Substitutions in a minibinder against a bacterial DUF2249 domain

The surface covered by this binder was a helical face of a bacterial DUF2249 domain-containing protein, together with a neighbouring loop and the target's C-terminal tail, where nonpolar residues lie among acidic ones. The starting design was a helical minibinder of 91 residues.

Target sequence: MTDDVRERLDVRPVAPSQRYDRIIGVYESLETGQAMELVVDHDPTCMYYTLEATRGRDAFAFDYLDRGPRVWRVRVRKLRDVETRDPFGVAD

Starting binder: SSPAEVLIRVQLDKAKEVRRFVKKHVKDKKIIKILNEIIAVLEDKKMKRRKQVRELKRLFKELAEEFEKYDIPELDPFGADIGFIAQAIGN

The two are predicted to dock like this:
């Protein structure tokens, strides 16, 4: 069965402070319709809410492939190519 | 709920979870103090949003830097979430 994932990113060996840039960098590299698979060591709710706030709910899909407890796998698909938003509305 | 309100709730829940863990297992007074400040900013209903964001950006960055000093695998998920929040606010 064909996996629609363009890129698989396992951040478990990645230093915590570097994970944002790696994850968001891969997500931004996706063309509309492409997906990434994220492998992490905990529930990636921070990524979900960050994408929701900065791109909107309709811009991406977020599907759990494995719900832990030790290994979490999520398929994140870019549905629309939207500009990043400031969710707080305070950027100068 | 607006995107900002959702993110504030996520940050508050995470900060309280991390504070509980640090009080029990790490017992670092500086980290606990930063977490208390973060929680106070997030719960302050009177603070203007621009000031709130500025304070949170500073405090989450400081917290992430303090967490970098520890090499305890059990802290990695917390450090990752804290760093993620700090970068998201900063951008």
């Amino acid at each position: 069965m064909t996996d629609d994932v363009r890129e698989r990113l396992d951040v478990r060996p990645v230093a915590p402070s570097q994970r944002y840039d790696r994850i968001i960098g891969v997500y931004e590299s996706l063309e509309t319709g492409q997906a990434m698979e994220l492998v992490v060591d905990h529930d990636p709710t921070c990524m979900y809410y960050t994408l929701e706030a900065t791109r909107g709910r309709d811009a991406f899909a977020f599907d759990y492939l494995d719900r832990g407890p030790r290994v979490w796998r999520v398929r994140v698909r870019k549905l629309r190519d939207v500009e990043t938003r400031d969710p707080f509305g305070v950027a100068d | 709920s607006s995107p900002a309100e959702v993110l504030i709730r996520v940050q508050l829940d995470k900060a309280k979870e991390v504070r509980r863990f640090v009080k029990k297992h790490v017992k670092d007074k500086k980290i606990i103090k930063i977490l208390n400040e973060i929680i106070a900013v997030l719960e302050d209903k009177k603070m203007k949003r621009r000031k709130q964001v500025r304070e949170l950006k500073r405090l989450f960055k400081e917290l992430a830097e303090e967490f970098e000093k520890y090499d305890i695998p059990e802290l990695d998920p917390f450090g990752a979430d804290i760093g993620f929040i700090a970068q998201a606010i900063g951008n």

All structures and outcomes here were computed, and no affinity was measured. Each variant was built on and compared with the template, meaning the best design up to that point, and its substitutions were dropped unless I say otherwise.

With R49E, in binder helix 3, predicted binding was worse than the template's. The arginine had lain against target F88 and V90, whereas glutamate only grazed F88. Binder L7 also lost target Y49, and binder R50 stopped packing against V90. A negative charge probably suited this spot poorly, since the target's tail carries D86 and D92.

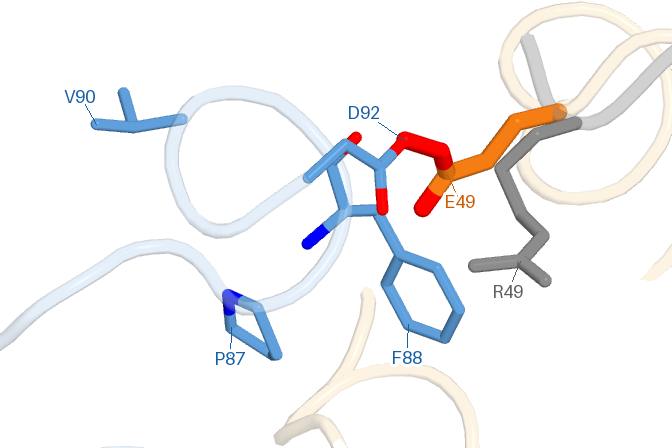
R49E near target F88, V90 and D92, with the old side chain in gray, the new one in orange and target residues in blue. Throughout, dashed lines are the polar contacts of just the one model drawn; the text counts only contacts that most of the models share.

Benchmarked against the template, the D76Y variant ranked about equally for predicted binding. This helix 4 aspartate had only skimmed target P16, R19 and D41, and the tyrosine merely brushed D41. The ring apparently found nothing to settle against.

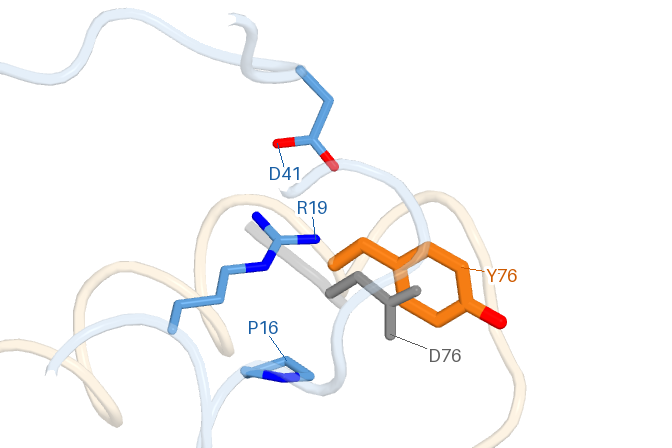
D76Y with target P16, R19 and D41.

Modelled binding after L7M and A88L together was about the same. In helix 1, methionine kept the leucine's contacts with target A53, P87 and F88 but gave up Y49. In helix 4, binder residue 88 traded target Y20 for T50. Both sites stayed nonpolar, which may be why the pair was tolerated, though opposing effects could have cancelled.

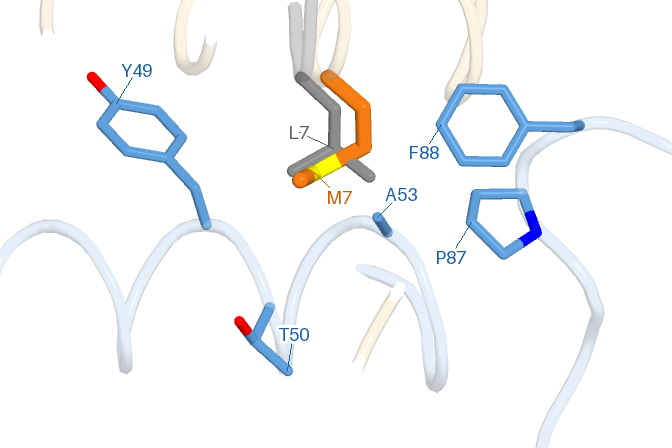
L7M with target Y49, A53, P87 and F88.

A80R brought a steep decline in predicted affinity. The helix 4 alanine had fitted against target P16 and R19, and with arginine no reliable complex could be modelled. A long, positive side chain plausibly lacked room there and was repelled by R19.

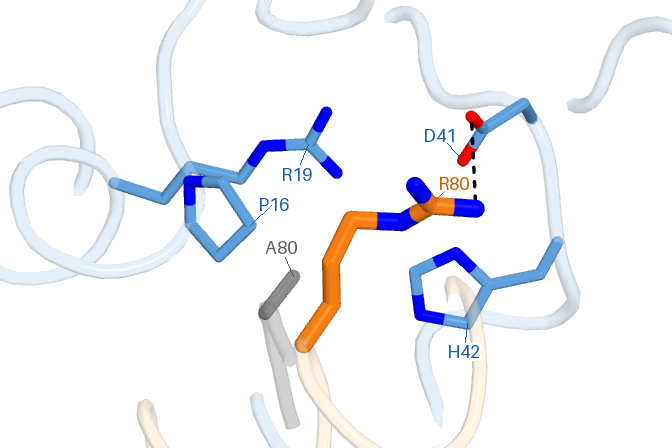
A80R with target P16, R19, D41 and H42.

With L7R and D76E in place, the target was predicted to be engaged far worse than by the template. The binder's placement became too uncertain to read contacts from. Putting a charge where L7 had nestled among target Y49, A53, P87 and F88 seemed likelier to hurt than lengthening the peripheral D76, but the pair did not separate the two.

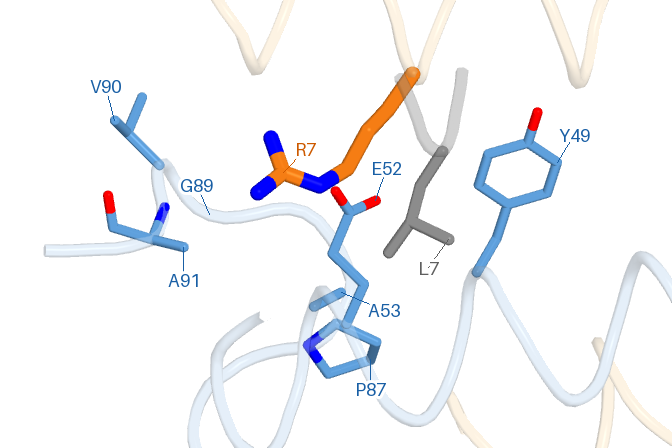
L7R with target Y49, E52, A53 and P87.

Basically, A80R combined with N91D pushed predicted binding far downward, and the model gave no dependable arrangement. The binder's terminal N91 had hydrogen-bonded to target Y20. Since A80R alone had done similar damage, little could be learned about the aspartate.

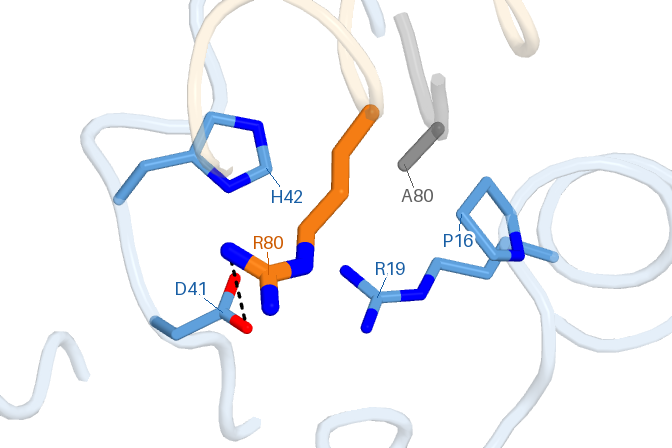
A80R from the variant with N91D, shown with target P16, R19, D41 and H42.

Predicted binding after Q87H was better than that of the template. The helix 4 glutamine had rested on target Y20 and hydrogen-bonded to D21, while histidine kept only the Y20 contact. A flat ring may suit the tyrosine better, although the contacts alone did not explain the gain. Q87H was carried forward.

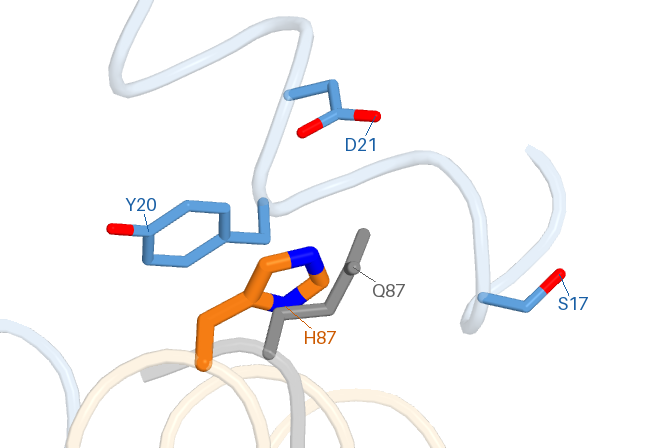
Q87H with target S17, Y20 and D21.

Against this new template, the L7E variant ranked far lower for predicted binding and yielded no trustworthy complex. This time the loss of the helix 1 leucine stood alone. Together with the arginine variant, it suggested that the patch formed by target Y49, A53, P87 and F88 disfavored burying either charge.

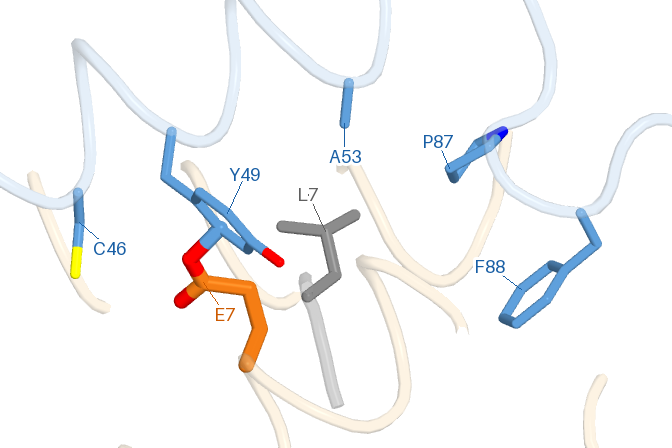
L7E with target Y49, A53, P87 and F88.

Computed binding after V53A was weaker. The helix 3 valine had touched both target F88 and V90, but alanine reached only F88, and binder R49 lost its own contact with that ring. The valine's branched bulk probably helped seat the target's tail.

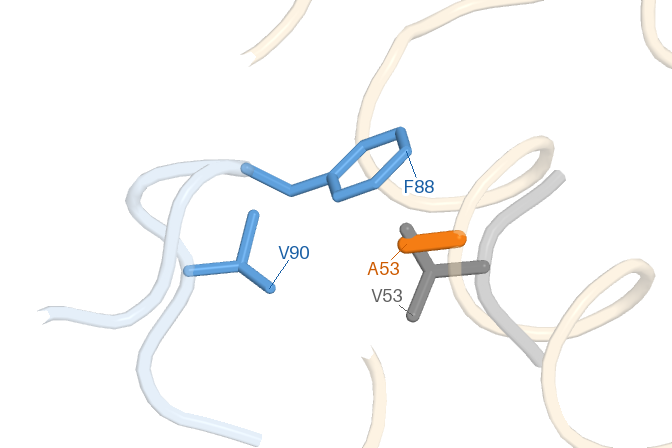
V53A with target F88 and V90.

I89L gave an improvement in predicted affinity and joined the template. Both isomers leaned on target F88 from helix 4. Elsewhere, binder R50 gained a hydrogen bond to the target's V90 backbone, and binder D76 no longer sat close to the like-charged target D41. Leucine's different branching, or its greater preference for helices, may have allowed a better fit.

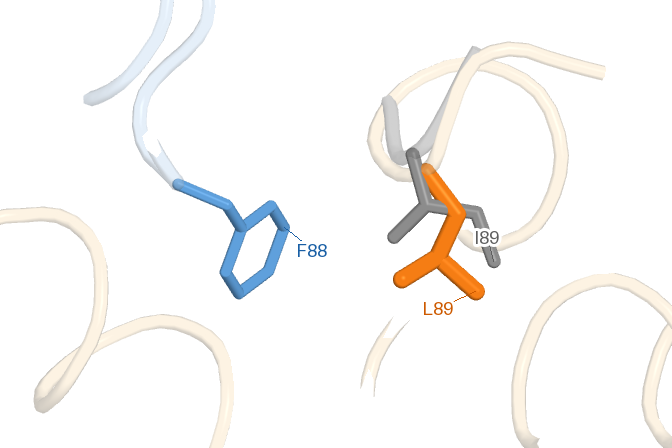
I89L with target F88.

With Q11Y and P77A in place, the modelled binder engaged the target better than the template did, and both were kept. In helix 1, glutamine had only grazed target F88, and tyrosine lightly touched F88 and C46. In helix 4, alanine lay against target H42 as proline had. The gains appeared elsewhere: binder P3 met target P87, binder R49 met V90, and binder H87 hydrogen-bonded to Y20. Neither substitution could be credited alone.

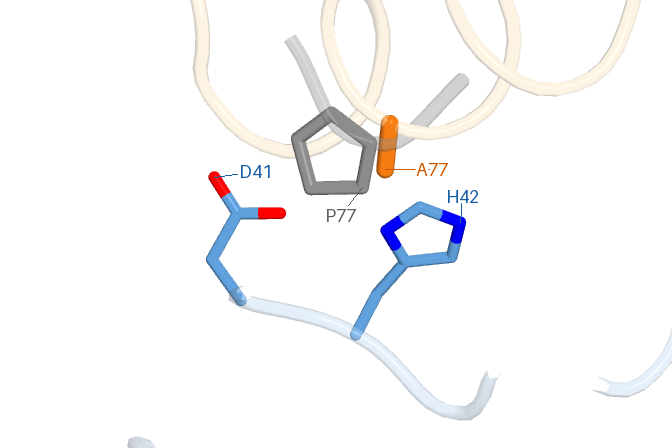
P77A with target D41 and H42.

G83L pushed predicted binding sharply downward. The helix 4 glycine had hardly reached target Y20, whereas leucine pressed against P16 and S17. Binder D76 lost target P16, and binder H87 lost its hydrogen bond to Y20. Despite making new contacts, the added bulk probably wedged the helix out of its preferred position.

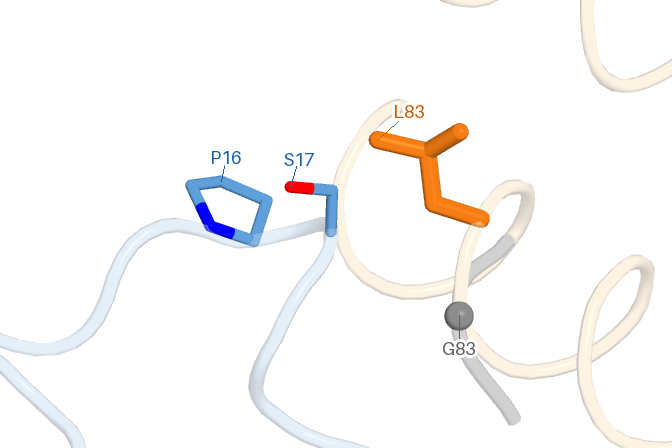
G83L with target P16 and S17, the old binder laid onto the new pose.

After F84D, predicted binding was worse than the template's. The phenylalanine had extended from helix 4 to target Y20, I23, M47 and T50. Aspartate touched C46 and M47 and made hydrogen bonds to M47 and T50, but left Y20 and I23 behind. Those polar bonds apparently could not compensate for removing a ring from a largely hydrophobic pocket.

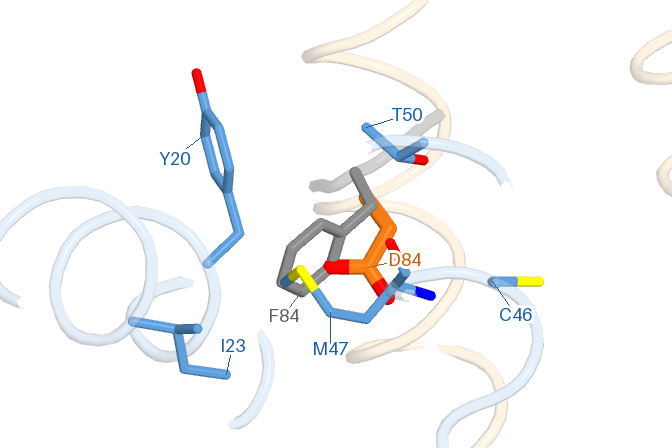
F84D with target Y20, I23, C46, M47 and T50.

Compared with the template, the A77G variant ranked lower for predicted binding. Alanine had sat against target H42, while glycine only skirted H42 and D41, and binder D81 also lost its packing against H42. Losing the methyl group probably cost both contact and helical rigidity.

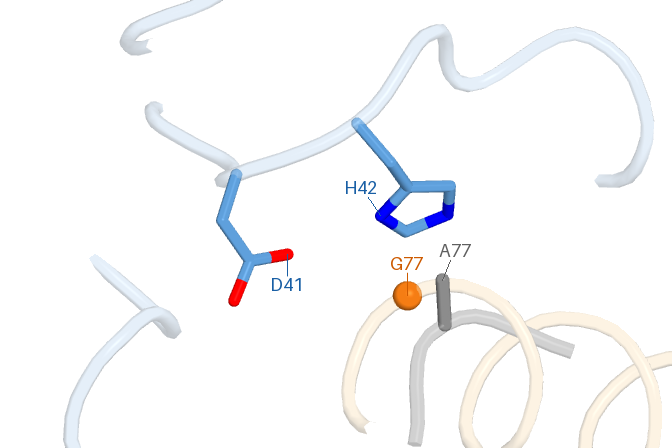
A77G with target D41 and H42.

Modelled binding after A77L was weaker. Leucine kept the alanine's contact with target H42 and added D41, so missing contacts did not explain the result. A bulky, greasy group beside a carboxylate may have been unfavorable. Taken with glycine, this pointed to a small side chain at binder position 77.

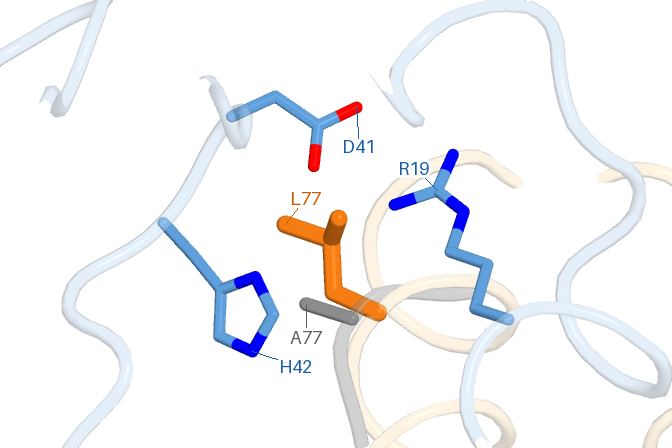
A77L with target R19, D41 and H42.

A4I together with V10I produced a decline in predicted affinity. These helix 1 positions kept their respective partners, target F88 and Y49, but binder P3 lost target P87. The larger side chains may have nudged the helix without reaching anything new, and the blame could not be assigned to either one.

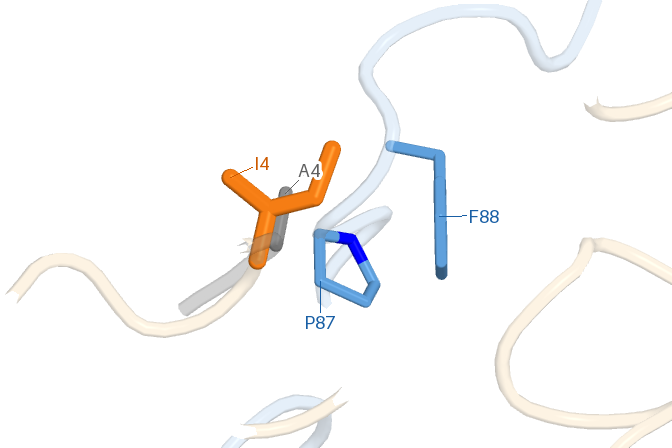
A4I with target P87 and F88.

With R49N in place, the target was predicted to be engaged about as well as by the template. Asparagine gave up the arginine's packing on target F88 and V90, just brushing V90. Meanwhile binder Y11 and M47 settled against F88, and binder R50 formed a salt bridge with target D86, perhaps compensating. Although tested on a later template, this supported the idea that glutamate's charge had been the problem at this position.

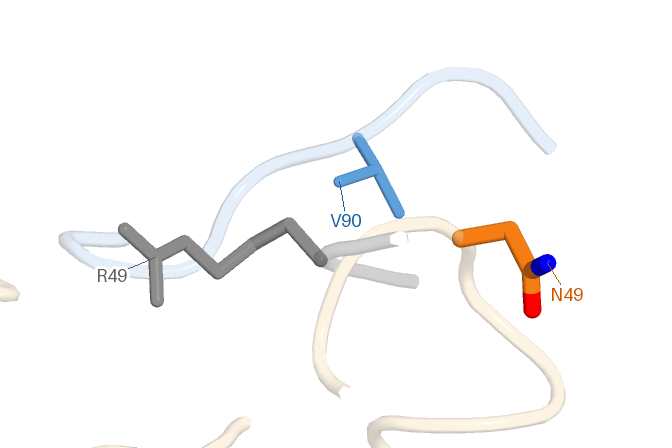
R49N with target V90, the old binder laid onto the new pose.

The best design overall carried Q11Y, P77A, Q87H and I89L. It ranked far above the start for predicted binding, and its interface was modelled with confidence.

Final binder: SSPAEVLIRVYLDKAKEVRRFVKKHVKDKKIIKILNEIIAVLEDKKMKRRKQVRELKRLFKELAEEFEKYDIPELDAFGADIGFIAHALGN

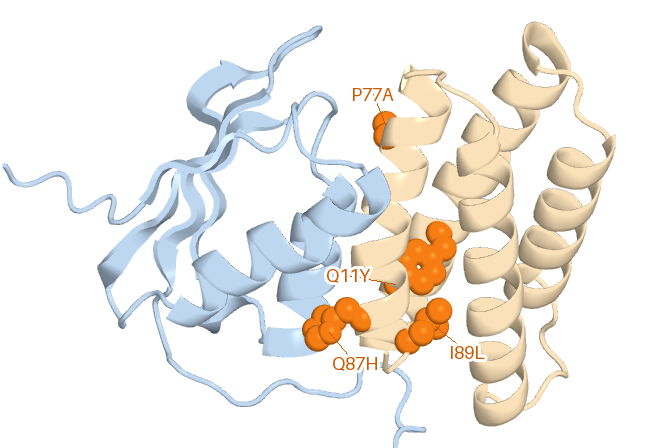
The final complex, with the target in pale blue, the binder in pale orange and the side chains that differ from the start as orange spheres.

For this target, the predictions favored a binder that held both the tail and the helical face. Around target Y49, P87, F88 and V90, that meant nonpolar side chains at binder 7, 53 and 89, such as leucine, valine and leucine, with binder R50 reaching the tail's backbone and D92. On the helical face, it meant a large hydrophobic residue such as phenylalanine at binder 84, histidine at 87 against target Y20, and D81 hydrogen-bonding to target H42. Small residues were preferred where helix 4 passed close to the target: alanine at 77 and 80, and glycine at 83. The predictions argued against charge at binder 7, acidic residues at 49 or 84, trimming 53 or 77, enlarging 4 and 10 together, and bulk at 77, 80 or 83.